Designing a small helical binder for polyferredoxin MvhB

A binder has to repay the cost of stripping water from the surface it covers. That is awkward at this site on the polyferredoxin protein MvhB from Methanocella, where much of the surface is loop and many side chains are small. Nonpolar groups need a close fit, while any backbone that becomes buried needs a new hydrogen-bonding partner.

The target sequence, possibly one domain of the full protein, is: MKLLCRFSPEIIRQPILADTIIDTGVKIDIERATVDASSGEIVINVPEERCRSVVDYLRKKGVDVTRLGEAIAKDEERCIHCGACVSVCPVDAHRYEHDWSVRLDRSACVQCRACITACPVSVLKLSSP

The starting design, a 63-residue minibinder with three helices, is: GPMDELKRGLQENLAALVRYMRENPSEENDRKLAILLGMVSADHIKRGISYEDAMEIVREALQ

Here is the predicted structure of the unmutated complex.
Amino acid sequence: MKLLCRFSPEIIRQPILADTIIDTGVKIDIERATVDASSGEIVINVPEERCRSVVDYLRKKGVDVTRLGEAIAKDEERCIHCGACVSVCPVDAHRYEHDWSVRLDRSACVQCRACITACPVSVLKLSSP
Amino acid sequence: GPMDELKRGLQENLAALVRYMRENPSEENDRKLAILLGMVSADHIKRGISYEDAMEIVREALQ
Repeated sequence: MKLLCRFSPEIIRQPILADTIIDTGVKIDIERATVDASSGEIVINVPEERCRSVVDYLRKKGVDVTRLGEAIAKDEERCIHCGACVSVCPVDAHRYEHDWSVRLDRSACVQCRACITACPVSVLKLSSP
Repeated sequence: GPMDELKRGLQENLAALVRYMRENPSEENDRKLAILLGMVSADHIKRGISYEDAMEIVREALQ
């Protein structure tokens, strides 16, 4: 999960990222950092299962946190399980279950959007926070 | 066996597609049906179904 963190001048002088790691116990990977005299932007990568605790901690400290990337949203109730999305997915984010129904693994998705065009019932769309 | 499961999977996937297209007829859906039958069948062929078996399953789904 990629998070965009924006820091105000008051906050940027504090060791907030270090405190986040210490207090949450989460290993945080820094992908990008851009800092000037009045602001800072850091893109961090956190494990999906730990994302909520990291976001909550950062927001309590006054950090503006935005989740990055467009997720694929699927209307599971309208899906007819035809397999079109499985056939076009280059990374196997759409998979057959043992009963040949179709499941989406959002963590594998690279947001290429091929499945949106392929779906005959239009149950797949881009979704962003 | 494993081949019988693959054939059953294709049968189920194509039946769902054909039923939807027949319940929602349009010029666009007629075109999509042909394309999607081919794409889903080709994916199952890559998984191990013979071309002849896949084409038989397509014919049965269209009956």

All structures and outcomes here come from computational prediction, and none has been tested experimentally.

On the target, the site takes in the loop from I80 to G83, helical residues including S87 and V88, the strand residues Y96 and W100, and a second loop carrying P120 and V121. The binder faces it with helices 1 and 2. Each step is compared with the parent, the best design so far, which at first is the starting design. Substitutions always refer to the binder.

Step 1. M21F places an aromatic ring in helix 1, where the methionine only grazes the target's P120. The variant is a poorer predicted binder, so the parent stays. No reliable bound arrangement emerges, which leaves the contacts of F21 unknown. Rings often sit well against proline, but this one may be too rigid for a space that a flexible methionine can adapt to.

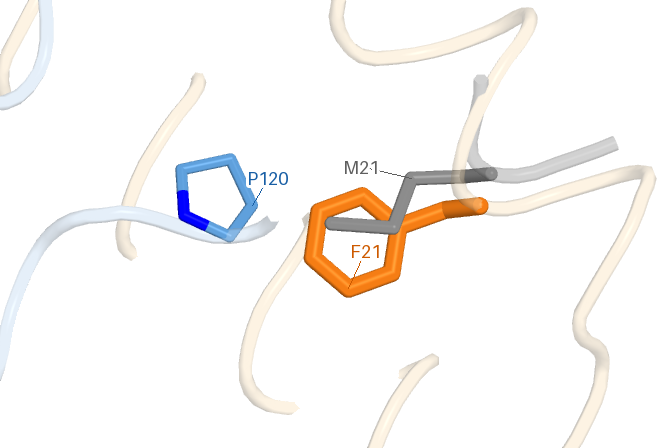
M21F beside the target's P120, with the old side chain in gray, the new one in orange and target residues in blue. Here and below, any dashes link polar atoms that lie close in one sampled model; only those that persist from model to model count as bonds in the text.

Step 2. N13R changes a helix 1 asparagine that hydrogen-bonds to the backbone of the target's H81 and W100 while lying against C82 and Y96. The predicted effect is negative, and the substitution is dropped. The binder's placement becomes uncertain. Arginine can donate hydrogen bonds too, but its much longer side chain probably overshoots the backbone groups that the short amide reaches.

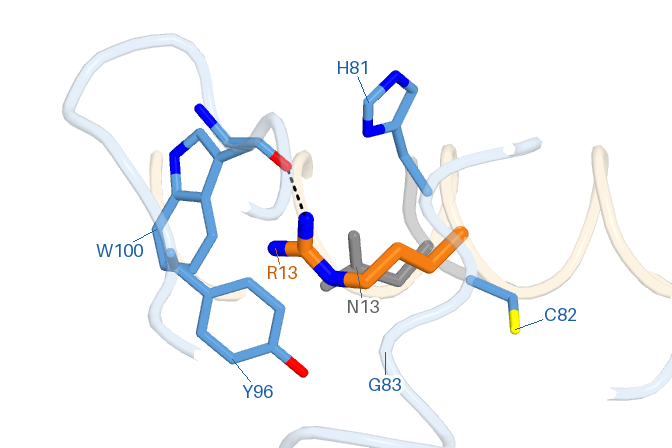
N13R with the target's H81, C82, G83, Y96 and W100.

Step 3. G9I adds a branched side chain to helix 1 at a glycine that makes only glancing contact with the target's W100. This design ranks lower than the parent and yields no dependable model of the complex. A faint contact need not mean there is room to fill: the lack of a side chain may be what lets the helix approach the tryptophan.

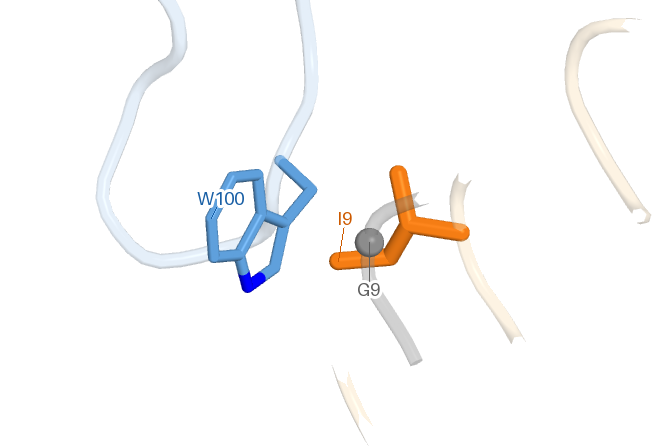
G9I next to the target's W100.

Step 4. D43S shortens and neutralizes a helix 2 aspartate that rests against the target's S87. The variant is predicted to bind worse and is set aside. Its position on the target is unresolved. Serine may be too short to keep the contact, although the loss of charge could matter as well.

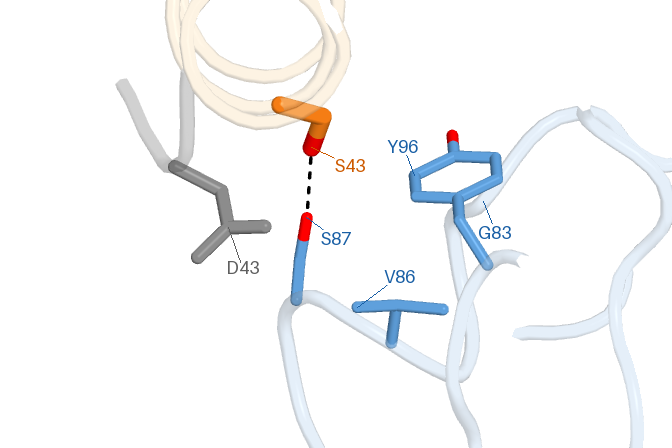
D43S with the target's G83, V86, S87 and Y96.

Step 5. N13I puts a hydrocarbon in place of the amide that links the backbone of the target's H81 and W100. It underperforms in silico, so asparagine remains. No trustworthy docking is found. Isoleucine might suit the neighboring C82 and Y96, but it cannot hydrogen-bond through its side chain and would likely leave covered backbone groups without a partner.

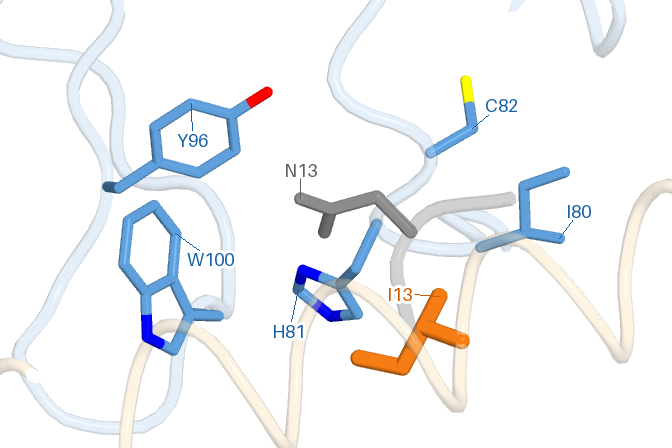
N13I, with the variant laid onto the earlier design's pose, near the target's I80, H81, C82, Y96 and W100.

Step 6. E5D/L36M/V40I/R47D alters four interface residues. In helix 1, E5 has a backbone hydrogen bond with the target's W100; in helix 2, L36, V40 and R47 touch the target's P120, G83 and Y96, respectively. The combination ranks lower and is not kept. With no clear bound structure, the cause is open. A larger residue may crowd G83, or a short aspartate may fail to reach Y96, but this step cannot separate the four substitutions.

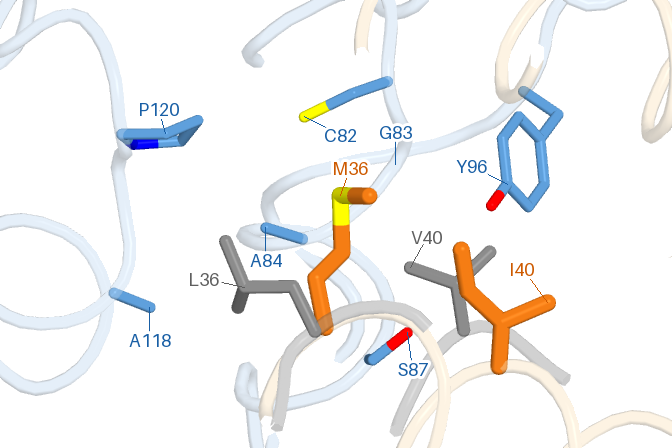
V40I and L36M, with the variant laid onto the earlier design's pose, among the target's C82, G83, A84, S87, Y96, A118 and P120.

Step 7. L36F enlarges the helix 2 leucine that sits against the target's P120. The result is a poorer predicted binder, and the parent is unchanged. The model cannot place the variant with confidence. The contact stays nonpolar in principle, so shape is the likelier problem: a broad, flat ring may not fit where leucine does.

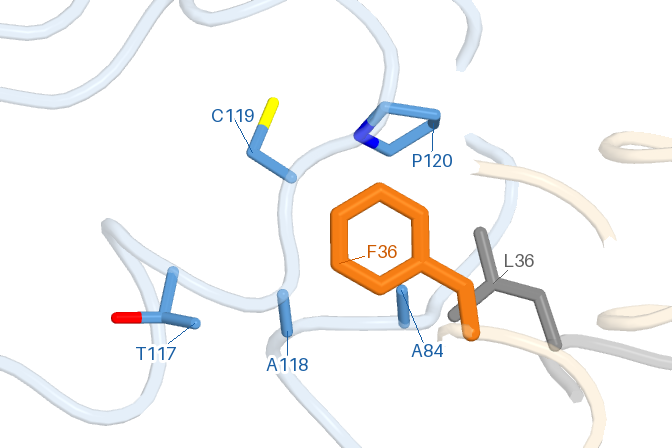
L36F with the target's A84, T117, A118, C119 and P120.

Step 8. N13A trims to a methyl group the residue that bonds to the target's H81 and W100 backbone and touches C82 and Y96. The predicted effect is negative, and the variant is discarded. It has no well-defined binding mode. Alanine favors helices and is unlikely to clash, which suggests that the asparagine's own interactions matter, beyond simply fitting the space.

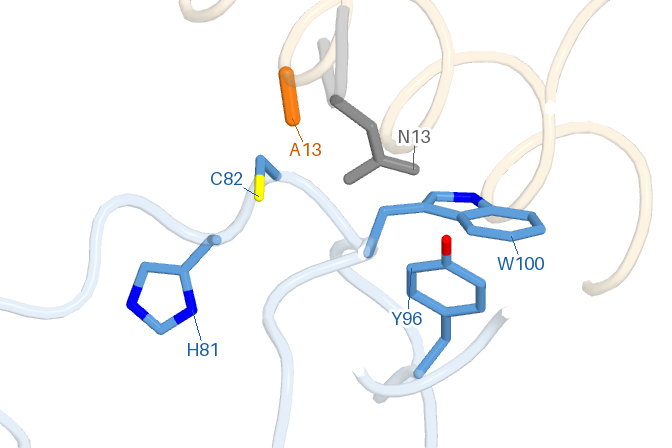
N13A, with the variant laid onto the earlier design's pose, near the target's H81, C82, Y96 and W100.

Step 9. R31E reverses the charge of a helix 2 residue that has no lasting contact with the target. The variant is predicted to bind far better and becomes the new parent. E31 makes no lasting contact either, so direct interactions do not explain the gain. Longer-range electrostatics could contribute, as could helix stability, since an acidic residue near the start of a helix tends to suit its dipole.

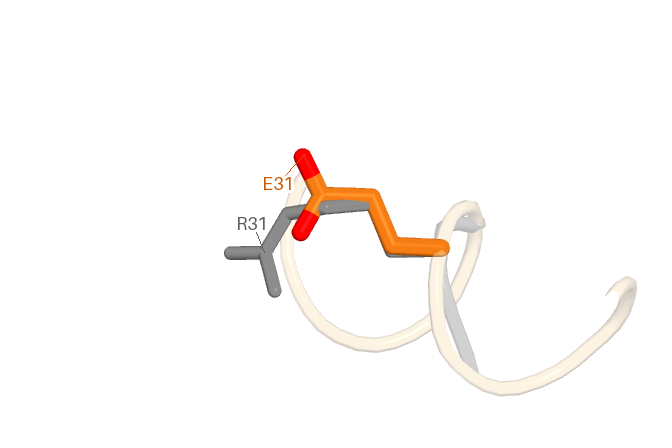
R31E, with no target residue close enough to be drawn.

Step 10. M39I introduces a branched residue into helix 2. In the current parent, M39 touches the target's S87 and V88 and has a backbone hydrogen bond with S87. The variant ranks about level with the parent, which is retained. I39 keeps the contact with S87 but loses both the hydrogen bond and the reach to V88. Those interactions may contribute little, or isoleucine's preference for fewer conformations may offset their loss.

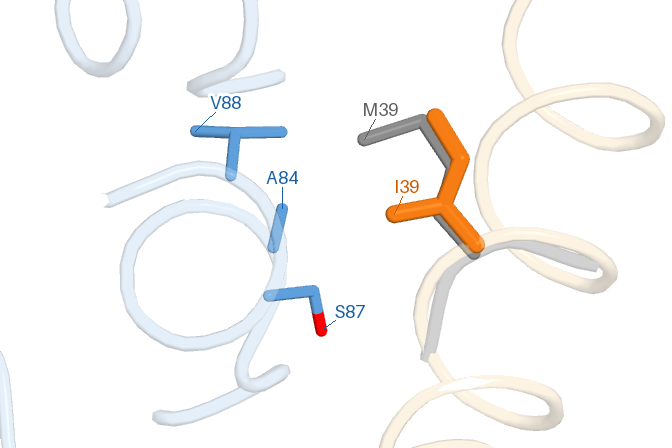
M39I with the target's A84, S87 and V88.

Step 11. E5I replaces the acidic helix 1 residue that has a backbone hydrogen bond with the target's W100. The variant ranks far lower and is dropped, and no convincing complex is predicted. That hydrogen bond alone does not readily explain so large a change. Losing the negative charge, or adding a branched nonpolar group near the start of the helix, may disturb how this end of the binder sits.

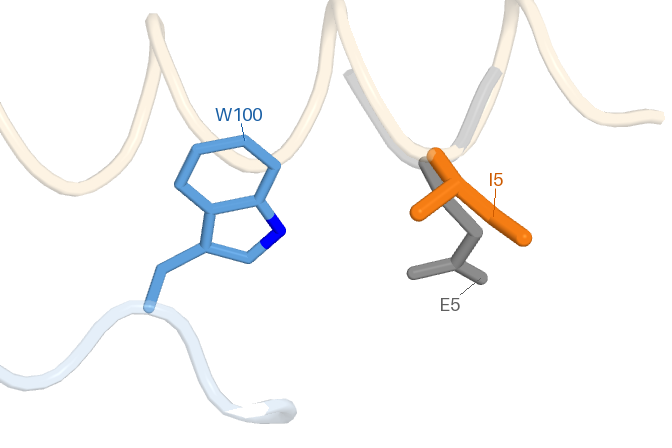
E5I beside the target's W100.

Step 12. L6I/Y20W/H44N/R47M changes two residues in each interface helix. The binder's L6 touches the target's W100, and its Y20 covers I80, P120 and V121. Its H44 hydrogen-bonds to Y96 and contacts both Y96 and W100, while R47 also lies against Y96. The set underperforms by a wide margin in silico and is not carried forward. The binding geometry is left undetermined. Three substitutions alter the residues around the target's aromatic pair and the fourth adds bulk against its loops, so any of them could be responsible.

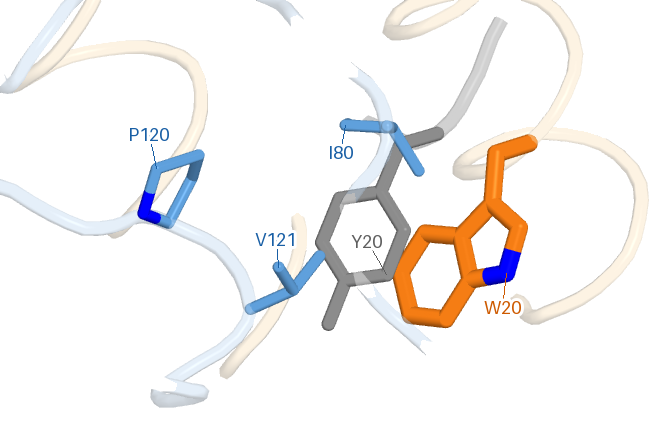
Y20W with the target's I80, P120 and V121.

Step 13. N13G removes the whole side chain that bridges the target's H81 and W100 backbone. This is a much poorer predicted binder, so the parent stands. The model settles on no credible placement. Glycine gives up the amide's hydrogen bonds and the contacts with C82 and Y96, and it probably loosens helix 1 as well.

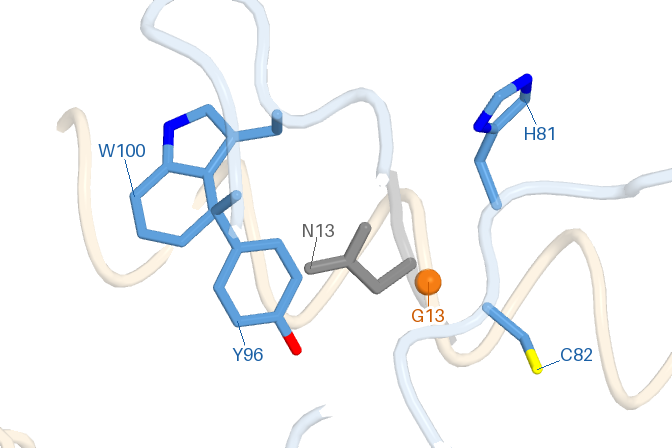
N13G with the target's H81, C82, Y96 and W100.

Step 14. A15S/M21F/E23A/H44F combines three helix 1 substitutions with one in helix 2. The binder's A15 and E23 have no persistent target contact, M21 brushes the target's P120, and H44 hydrogen-bonds to Y96 while touching Y96 and W100. The predicted effect is strongly negative, and none is kept. There is no reliable complex to inspect. Phenylalanine cannot reproduce the histidine's hydrogen bond, but M21F was already unfavorable alone in step 1, so the loss cannot be assigned to H44F.

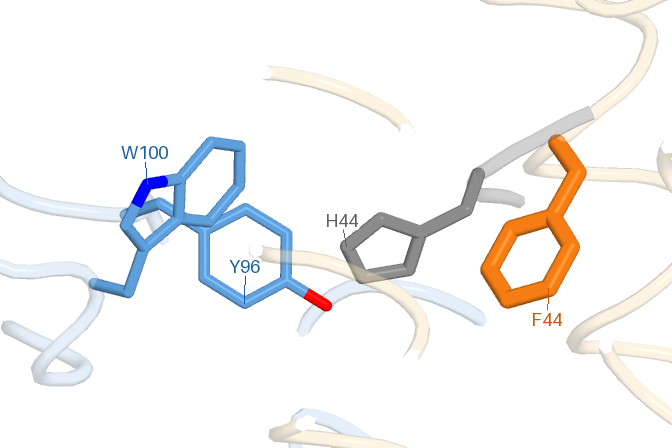
H44F with the target's Y96 and W100.

Step 15. N13P sets a proline in the middle of helix 1, in place of the asparagine bonded to the target's H81 and W100 backbone. The design is predicted to bind far worse and is discarded. Its docking is uncertain. Proline offers no hydrogen-bond donor and tends to kink a helix. Arginine, isoleucine, alanine, glycine and proline all rank below asparagine here, which points to a need for a short polar group with the amide's geometry.

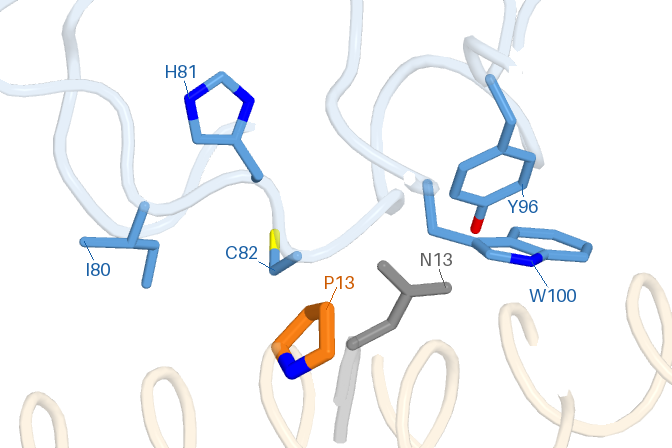
N13P with the target's I80, H81, C82, Y96 and W100.

Step 16. E5D shortens the acidic residue near the target's W100 by one methylene group; the glutamate has a backbone hydrogen bond with that tryptophan. The variant outperforms the parent in silico and takes its place. D5 keeps the same hydrogen bond, so the contacts do not account for the gain. Together with E5I, the result suggests that this position favors an acidic group, perhaps best held on a short, less mobile side chain. E5D also appeared in the lower-ranked combination of step 6, a reminder that a group's outcome need not apply to each member.

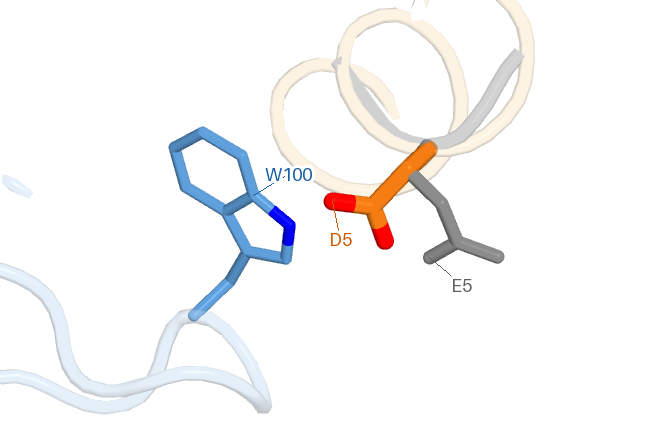
E5D beside the target's W100.

Step 17. L17G/K32L/L36V/V40N acts on the face that meets the target's loops. L17 in helix 1 contacts the target's C82 and P120. In helix 2, K32 skims T117 and C119, L36 now touches A84 as well as P120, and V40 lies against G83. The combination ranks far lower, leaving the parent in place, and the model finds no dependable way to seat it. Shrinking both leucines probably removes nonpolar cover from P120, though the individual effects are not isolated.

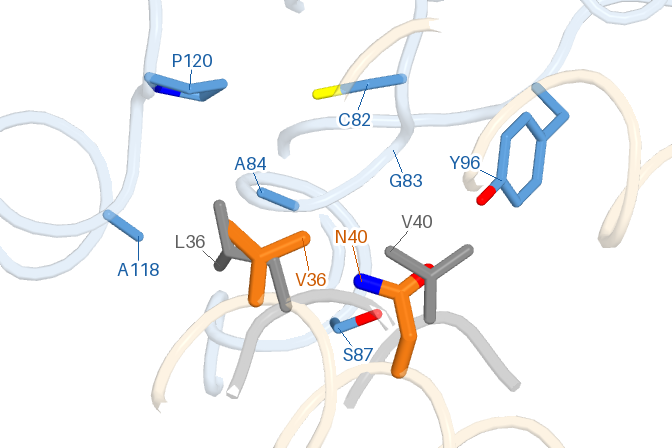
V40N and L36V with the target's C82, G83, A84, S87, Y96, A118 and P120.

Step 18. E12K/A34L/M39I/A61V spans all three helices. The binder's E12 lightly contacts the target's D99 and W100, and M39 touches S87 and V88, with a backbone hydrogen bond to S87. Neither A34 in helix 2 nor A61 in helix 3 has a sustained target contact. The variant is a better predicted binder, and all four substitutions enter the new parent. K12 hydrogen-bonds to the backbone of D99, I39 touches only S87, and L34 and V61 make no regular target contact. The binder's V40 also loses its contact with G83. A positive charge in place of a negative one near the acidic D99 is a plausible benefit, and M39I alone was neutral in an earlier parent. Even so, L34 and V61 could help the binder's own fold, so K12 cannot be given the credit.

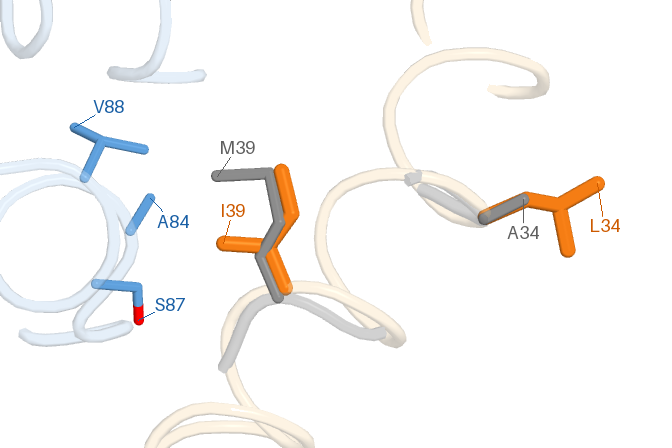
M39I and A34L, with the target's A84, S87 and V88.

Step 19. K12R/L17F/D43N/H44Y makes four fairly conservative exchanges. In the parent, K12 bonds to the backbone of the target's D99, L17 contacts C82 and P120, D43 meets S87, and H44 bonds to Y96 while touching Y96 and W100. The variant is predicted to bind much worse and is not adopted. No firm arrangement on the target emerges. Larger rings at positions 17 and 44 may crowd the interface, and D43N removes a charge as D43S did, but these explanations cannot be told apart.

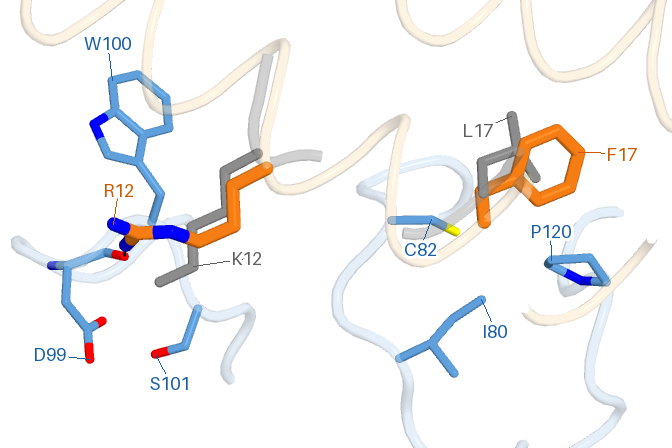
L17F and K12R with the target's I80, C82, D99, W100, S101 and P120.

The best design overall is the one from step 18, carrying E5D/E12K/R31E/A34L/M39I/A61V. It ranks far higher than the starting design, and its interface is predicted with confidence.

Its sequence is: GPMDDLKRGLQKNLAALVRYMRENPSEENDEKLLILLGIVSADHIKRGISYEDAMEIVREVLQ

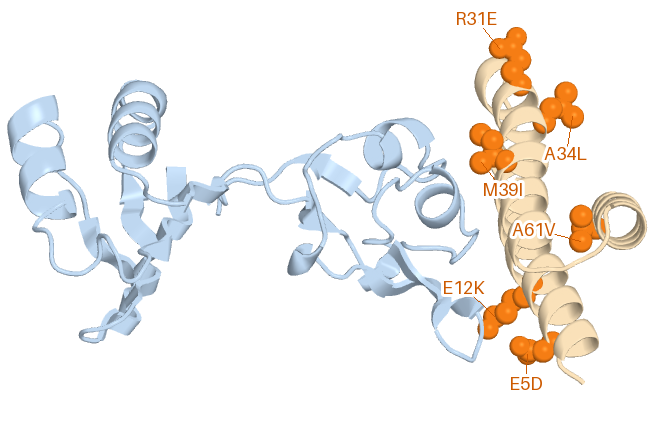
The whole final complex, with the target in pale blue, the binder in pale orange and the side chains that differ from the start as orange spheres.

For this target, the predictions favor a short amide at binder position 13, where asparagine bonds to the backbone of the target's H81 and W100. This is the most thoroughly tested preference. Around W100, they favor aspartate at position 5, which gains a further hydrogen bond to the tryptophan in the final model, and glycine over isoleucine at position 9. The binder's L6, H44 and R47 complete the cover of W100 and Y96, and K12 reaches the backbone of D99, although those four positions were varied only in combinations.

Across the target's loops, the modelled interface rests on the binder's A16, L17, Y20 and L36, which provide nonpolar contact with I80, C82, P120 and V121. Against the target's S87, aspartate is favored over serine at position 43, while position 39 accepts methionine or isoleucine. Away from direct contact, glutamate is strongly favored over arginine at position 31. The predictions argue against replacing N13, putting isoleucine at position 5, or introducing phenylalanine at positions 21 and 36 beside the target's P120.